Side-chain swaps in an antibody Fv modelled against an Aurunvirus tail assembly chaperone

The target was the Aurunvirus tail assembly chaperone, or possibly one domain of it: MATSKMTRSSVEETAAAEVNNGFDFGEPEVVPVEIATGKFLYLKEPCADDLMAIAAINDDQKLTEIEATLQTICILHSPEVGGKKLSMRDAKRLTARHLKKIGEAMSVLLGSDE

The starting Fv, numbered sequentially along each chain, was: VH: QVQLQQSGPELVKPGASVKISCKASGYSHLFNKDSWVKQRPGEGPEWIGRIFRLNGSTSSTGKFKDKATLTADKSSNTAYIHLSSLTSEDSAVYFCARKVIFLPTEYWGQGTTLTVSS VL: DIQMTQSPASLSASVGEAVTITCRLSENVEDELAWYQQKQGKSPQLLVYRASFLEEGVPSRFSGSGSGTQFSLKINSLQPEDFGTYYCQHYNVSHATFGGGTKLEIK

Co-folded model of the target and the binder:
Amino acid sequence: MATSKMTRSSVEETAAAEVNNGFDFGEPEVVPVEIATGKFLYLKEPCADDLMAIAAINDDQKLTEIEATLQTICILHSPEVGGKKLSMRDAKRLTARHLKKIGEAMSVLLGSDE
Amino acid sequence: QVQLQQSGPELVKPGASVKISCKASGYSHLFNKDSWVKQRPGEGPEWIGRIFRLNGSTSSTGKFKDKATLTADKSSNTAYIHLSSLTSEDSAVYFCARKVIFLPTEYWGQGTTLTVSS
Amino acid sequence: DIQMTQSPASLSASVGEAVTITCRLSENVEDELAWYQQKQGKSPQLLVYRASFLEEGVPSRFSGSGSGTQFSLKINSLQPEDFGTYYCQHYNVSHATFGGGTKLEIK
Repeated sequence: MATSKMTRSSVEETAAAEVNNGFDFGEPEVVPVEIATGKFLYLKEPCADDLMAIAAINDDQKLTEIEATLQTICILHSPEVGGKKLSMRDAKRLTARHLKKIGEAMSVLLGSDE
Repeated sequence: QVQLQQSGPELVKPGASVKISCKASGYSHLFNKDSWVKQRPGEGPEWIGRIFRLNGSTSSTGKFKDKATLTADKSSNTAYIHLSSLTSEDSAVYFCARKVIFLPTEYWGQGTTLTVSS
Repeated sequence: DIQMTQSPASLSASVGEAVTITCRLSENVEDELAWYQQKQGKSPQLLVYRASFLEEGVPSRFSGSGSGTQFSLKINSLQPEDFGTYYCQHYNVSHATFGGGTKLEIK
């Protein structure tokens, strides 16, 4: 799958930026994941709060490994403008093939060079 | 691809401690879980524990809580197992393995033979 | 700790035959069961995860099934390279436990 980093649409950020409280760290990187022909999920570069949540999820022994994986994906999902955030109900419909594509895309976004 | 290279064989006396390393080559990932497995000759593997790179948290089988300490060095992409108060029961091959939370794929080291002998 | 019982402990079969190995657990683990193959002198190699999903590169003659407390690994049309020892493993986000193993010898 082609995985490339792109910035989300600037429309969402142009008019509403006044709400933010001072610091502008720039837009997080977003990678597209083609889950079906012409259908994409977008995953974002995690911020520190996201990383803390992901760590807690992956130490939670009440969760199965697949549940922890799906919750992590939901945290990393970046909805398009006007789109909805991926819920666990929706994430549970992801197939093994979808999860493989998501994992490959996240390796591009989170990997470090050797 | 990730390849795991473990430190060489160890021959030690009872009561000593040993530290076995597992260095990964290839790209590094915050979501790595590095595990350790013990296998005595003629026996099946025993899972010892794992360390999660993201927050350094460890989890281990109760049998190994006072025997093994897991650590990792992010800058060298190396995981370690420290084994203390060694007895002949600790003589075994020790394997490391790496898993990423999104992918089922696992990578295994070649194993490190530990011999505890007087 | 979850108790795991593999059966049989050892098994002999000829090339071309089919075999089935079972794993029973003391607790319901849903689908969190894996199967490994280990050749003498080598590390274990993942065959099946989540009870029934084949790891990439694993031949389709391998199949896993089951859920809850009872699981099976089937190998259809055995090949010479399939001999070795097979282990089931229960796992979750932080822990894992291996079964006792099944040694598969080719007649």

Binding was never measured, and every structure and outcome described here is a computed prediction.

The first mutant combined VH K33G with VL E32L, and its predicted binding was far weaker than that of the starting Fv, which remained the working design. VL Glu32, in CDR-L1, had rested against target Thr64 and hydrogen bonded to the backbone of target Glu65, while VH Lys33 had only grazed target Asn58 and Glu65. Leucine has no side-chain group for such a bond, and glycine can loosen a loop, so either swap could have done harm. The mutant could not be placed reliably on the target.

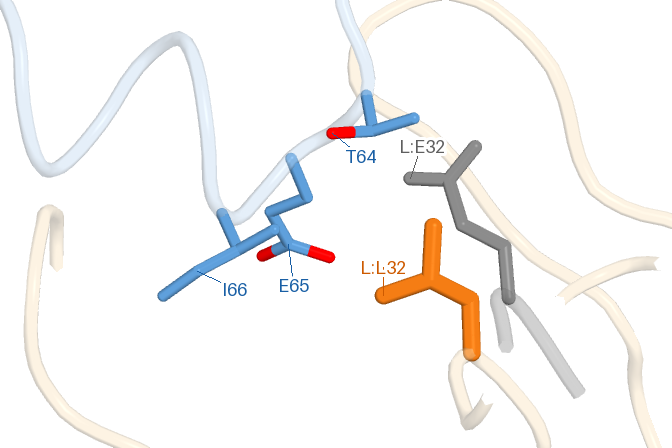
VL E32L is shown near target Thr64, Glu65 and Ile66, with the old side chain gray, the new one orange and target residues blue. Each close-up shows one of several predicted models, with close polar atoms joined by dashes; some don't hold up in repeat predictions, and the text doesn't count them.

VH N55D paired with VL V93H underperformed badly in silico and was dropped. VH Asn55, in CDR-H2, had lain against target Ala55 and hydrogen bonded to target Asp59. VL Val93, in CDR-L3, had packed against target Asn58 and Asp59. No dependable complex emerged. An aspartate beside the target's own aspartate might be repelled, and a histidine ring might crowd the space that held valine, but the two effects were not separated.

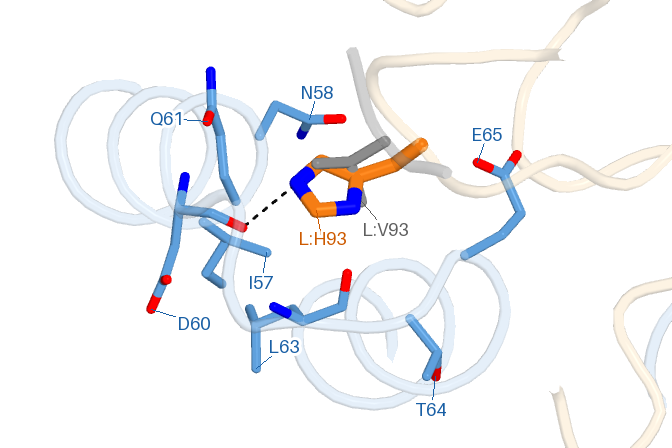
VL V93H is shown beside the target stretch from Ile57 to Glu65.

With VH F102L alone, predicted binding was stronger, and this mutant became the working design. At the tip of CDR-H3, phenylalanine had sat against target Thr72, Ile73, Gly103 and Met106, a largely nonpolar patch between helices. Leucine kept these contacts except the one with Gly103, and VH Arg50 lost its hydrogen bond to the backbone of target Asn58. Those losses do not explain a gain, though a smaller, more flexible hydrophobic side chain may have fitted the patch with less strain.

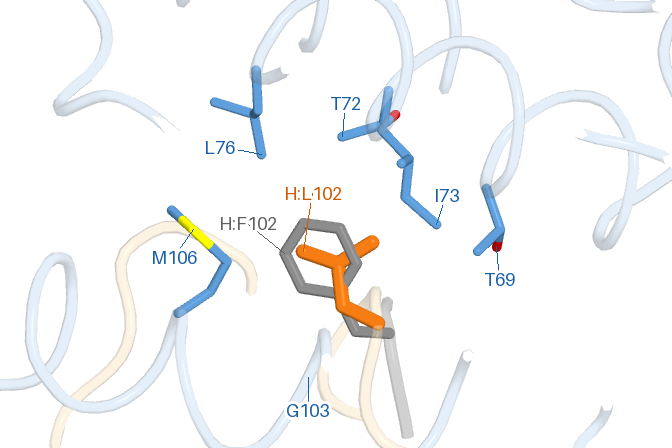
VH F102L is shown among target Thr69, Thr72, Ile73, Leu76, Gly103 and Met106.

Swapping VH H29N together with VL N92S left predicted binding about the same, and neither was kept. VH His29, in CDR-H1, had packed against target Ser107, whereas the asparagine only brushed target Leu110 and Gly111. At VL position 92, both side chains were at the margin of target Glu65. The histidine's contact therefore seemed dispensable.

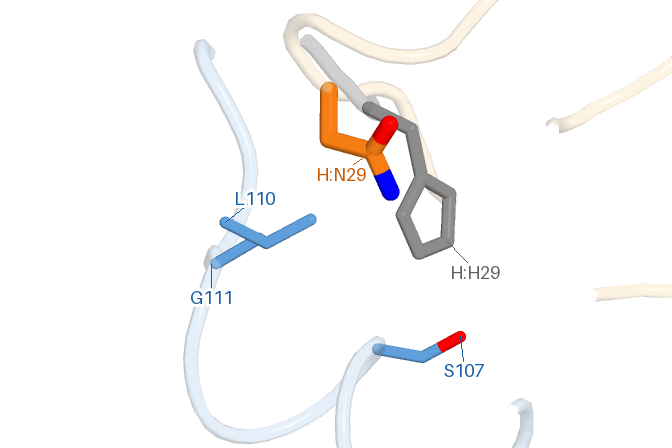
VH H29N is shown near target Ser107, Leu110 and Gly111.

A mutant carrying VH H29N, VH N55S and VL E30K outperformed the working design in silico and replaced it. VH Asn29 again made only glancing contacts. VH Ser55 gave up the packing on target Ala55 but preserved the hydrogen bond to target Asp59, as a small neutral donor can. VL Lys30 settled against target Thr64, which the glutamate had scarcely reached, and its positive charge may have suited this acidic region. Since H29N had brought no gain in the previous pairing, the other swaps were the likelier contributors, although neither was tested alone.

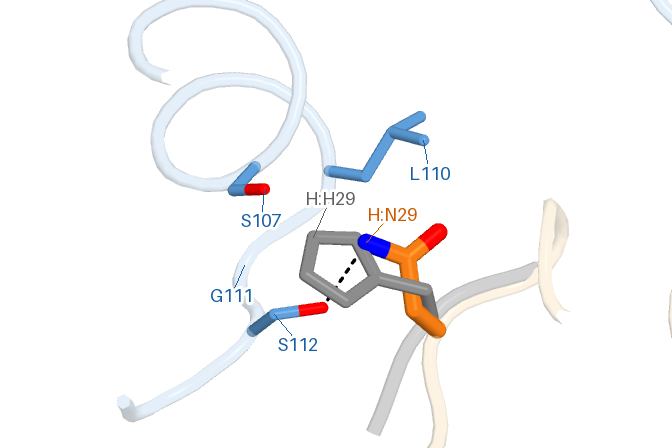
VH H29N is shown with target Ser107, Leu110, Gly111 and Ser112.

The combination of VH R50G, VL R50Y and VL Y91L gave weaker predicted binding and was set aside. Glycine at VH position 50 abolished the arginine's salt bridge to target Asp59. The VL replacements kept their predecessors' partners, with Tyr50 on target Ile66 and Leu91 on target Glu65. Nearby contacts shifted, and VH Lys33 took over from VH Lys99 in pairing with target Glu65. Removing the positive charge beside Asp59 was a plausible cause, but the VL swaps could have contributed.

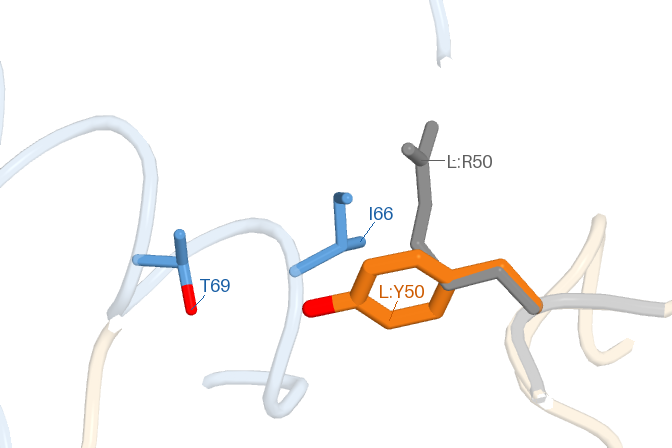
VL R50Y is shown near target Ile66 and Thr69, with the old binder laid onto the new pose.

VH I101Y underperformed in silico, so isoleucine stayed. This CDR-H3 residue had packed against target Asn58. The longer tyrosine instead lay against target Thr72 and Met106 and hydrogen bonded to Thr72. VH Lys33 and Arg50 made new contacts with target Asn58, while VH Leu30 came away from target Leu51 and VH Phe52 from target Ala55. The ring may have been accommodated at the expense of neighbouring packing, a cost that a new hydrogen bond need not repay.

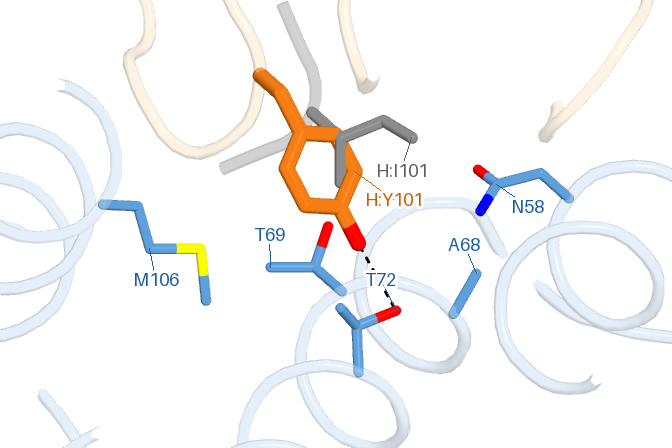
VH I101Y is shown with target Asn58, Ala68, Thr69, Thr72 and Met106.

Predicted binding was much weaker with the single swap VH F52R, which was discarded. The CDR-H2 phenylalanine had covered target Ala55, Asn58 and Asp59 along a helix. Arginine still touched Asn58, hydrogen bonded to its backbone and formed a salt bridge with Asp59, but no longer packed on Ala55. VL Lys30 and Val93 also lost their packing on target Thr64 and Asn58, respectively. The new polar contacts looked attractive, yet the result suggested that this site needed a flat nonpolar surface more than another charge, perhaps because VH Arg50 already paired with Asp59.

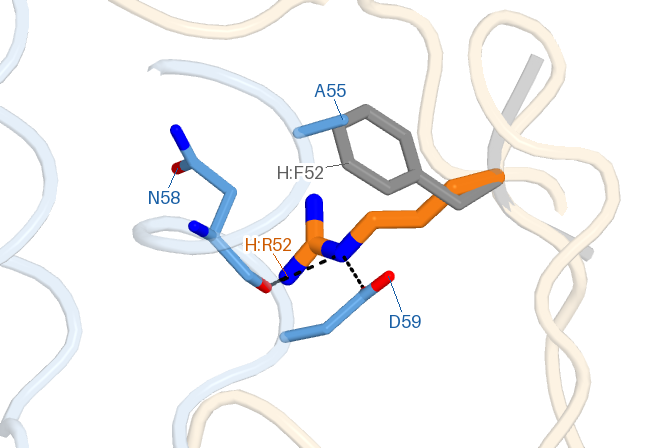
VH F52R is shown against target Ala55, Asn58 and Asp59.

VL E56I made no appreciable difference in silico, and the working design was unchanged. The CDR-L2 glutamate had formed a salt bridge with target Lys100, a residue the isoleucine hardly touched. That ion pair evidently added little, as is common when water competes for both charges.

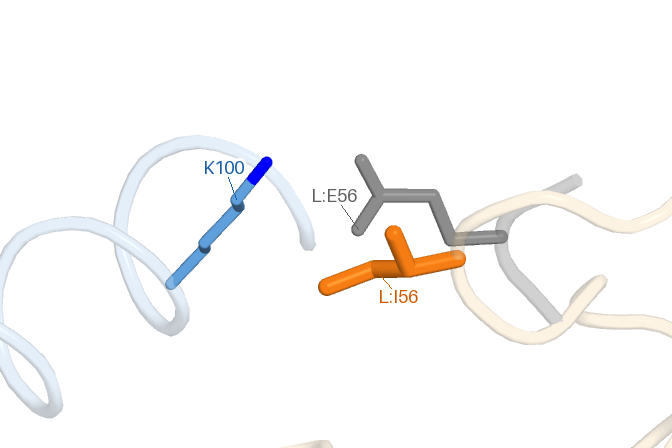
VL E56I is shown beside target Lys100.

When VH L102R was combined with VL E56D, predicted binding was far weaker, and both swaps were rejected. In the working design, VH Leu102 had nestled against target Thr69, Ile73, Gly103 and Met106, and VL Glu56 had paired with target Lys100. The mutant had no trustworthy binding position. Because VL position 56 had tolerated even isoleucine, suspicion fell mainly on the arginine, whose charge would be costly to bury in a nonpolar patch.

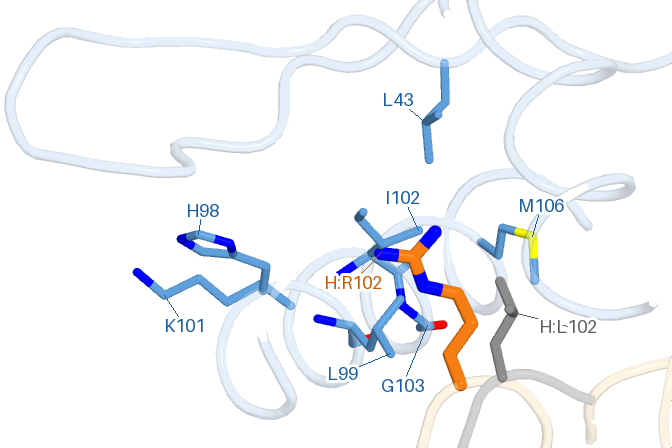
VH L102R is shown near target Leu99, Ile102, Gly103 and Met106, with the mutant laid onto the earlier design's pose.

The pair VH L30I and VH V100N outperformed in silico, and both swaps entered the working design. In CDR-H1, Leu30 had packed on target Leu51, whereas isoleucine only skimmed target Leu51 and Leu110. Neither side chain at VH position 100 made a lasting target contact. The neighbouring VH Ile101 gained a backbone hydrogen bond to target Thr69, while VH Lys33, Phe52 and Ser55 lost contacts with target Asn58, Ala55 and Asp59, respectively. A subtle change in loop shape was possible, but the contacts gave no clear explanation or way to divide the credit.

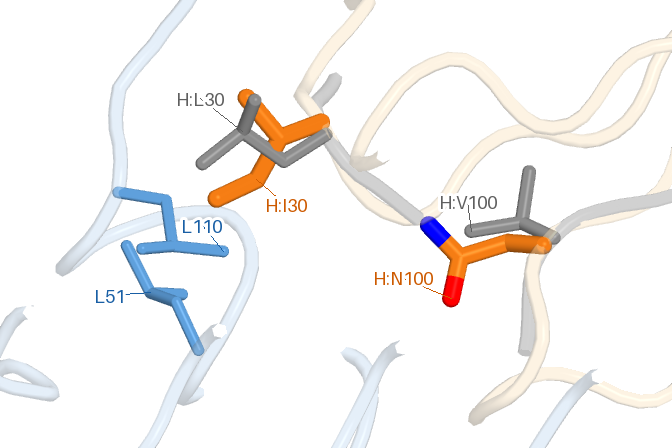
The VH L30I and V100N mutant is shown near target Leu51 and Leu110.

VH L102F with VL E32R underperformed by a wide margin in silico and was not adopted. The restored phenylalanine kept the leucine's contacts and spread onto target Thr69, Ile102 and Gly103. VL Arg32 still lay against target Thr64 but lacked the glutamate's hydrogen bond to the backbone of target Glu65, and VL Lys30 lost its hold on Thr64. Phenylalanine had already fared less well than leucine, and the size of this drop suggested a further cost from the arginine, which cannot accept a hydrogen bond as a carboxylate does.

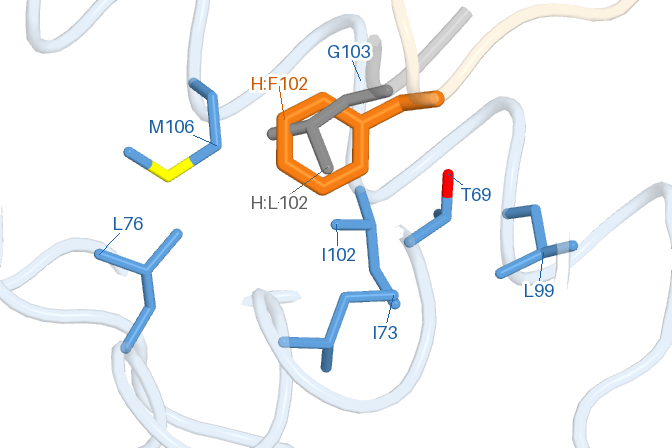
VH L102F is shown among target Thr69, Ile73, Leu76, Leu99, Ile102, Gly103 and Met106.

For the mutant with VH S57L, VL E32K and VL N92S, predicted binding was far weaker, so the working design stood. No reliable complex was obtained. Leucine could not reproduce the hydrogen bond from VH Ser57 to target Asp59, and lysine was a poor substitute for the carboxylate of VL Glu32 at the target backbone. N92S had appeared harmless earlier. Leucine, arginine and lysine at VL position 32 had each accompanied a large decline, which pointed to the glutamate's importance, though always with other swaps present.

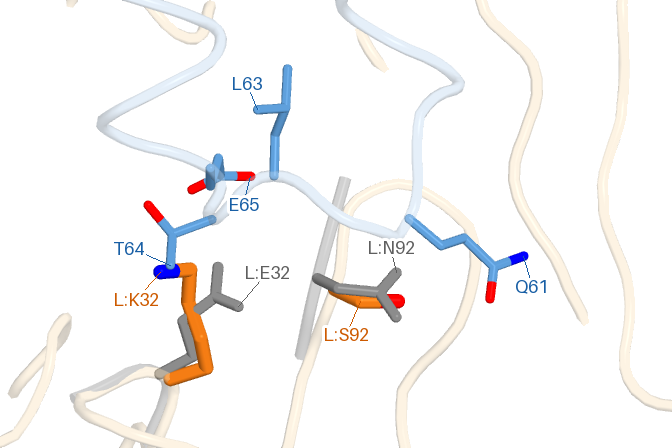
VL E32K and N92S are shown near target Gln61, Leu63, Thr64 and Glu65, with the mutant laid onto the earlier design's pose.

Together, VH G26R, L54I and K99Y made predicted binding weaker and were not retained. VH Gly26 had been on the fringe of target Ser112 and Glu114, and arginine found no steady partner. VH Ile54 packed on target Leu51, Ile54 and Ala55, just as leucine had. In CDR-H3, Tyr99 replaced the lysine's salt bridge to target Glu65 with a hydrogen bond. Losing that charge pairing was one reasonable explanation, though replacing a glycine or adding a β-branch could also have strained a loop.

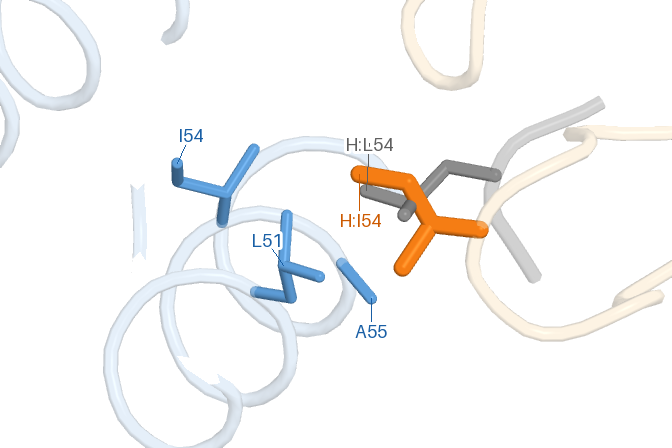
VH L54I is shown against target Leu51, Ile54 and Ala55.

VH I30V performed about as well as the working design in silico and was not carried forward. Isoleucine had only lightly touched target Leu51 and Leu110, and the shorter valine made no persistent contact, while VH Leu103 gained packing on target Lys100. Direct contact from VH position 30 seemed to matter little.

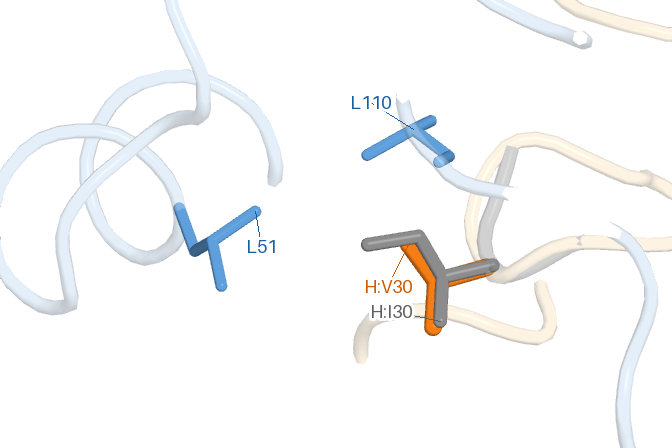
VH I30V is shown near target Leu51 and Leu110.

The best design overall carried VH H29N, L30I, N55S, V100N and F102L, with VL E30K. Its interface was confidently modelled and its predicted binding was far stronger than at the start. Its sequence was: VH: QVQLQQSGPELVKPGASVKISCKASGYSNIFNKDSWVKQRPGEGPEWIGRIFRLSGSTSSTGKFKDKATLTADKSSNTAYIHLSSLTSEDSAVYFCARKNILLPTEYWGQGTTLTVSS VL: DIQMTQSPASLSASVGEAVTITCRLSENVKDELAWYQQKQGKSPQLLVYRASFLEEGVPSRFSGSGSGTQFSLKINSLQPEDFGTYYCQHYNVSHATFGGGTKLEIK

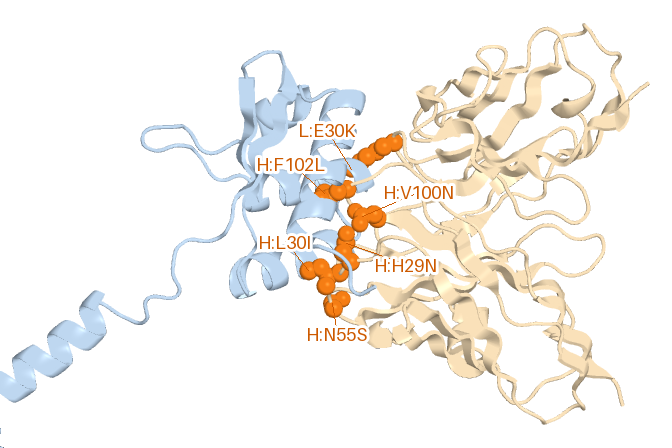
The whole final complex is shown with the target pale blue, the binder pale orange and side chains that differ from the start as orange spheres.

The predictions favored a binder with well-fitted hydrophobic side chains against the target's helices. Leucine at VH position 102 suited target Thr72, Ile73 and Met106 better than phenylalanine, isoleucine at VH position 101 was preferred to tyrosine, and phenylalanine at VH position 52 was strongly preferred to arginine over target Asn58. VH Phe31 and Leu54 covered the nonpolar surface around target Leu51, Ile54 and Leu110, although their separate contributions were not tested.

Around the target's acidic residues, the predictions favored specific polar partners, on evidence that came from combined swaps. VH Arg50 and the hydroxyl of VH Ser57 met target Asp59, VH Lys99 met target Glu65, VL Glu32 bonded to the Glu65 backbone, and VL Lys30 lay on target Thr64. VH positions 29 and 30 and VL positions 56 and 92 appeared more forgiving. The changes to avoid, on these predictions, were arginine at the hydrophobic sites, extra bulk at VH positions 101 and 102, and probably a negative charge beside target Asp59 or any loss of VL Glu32.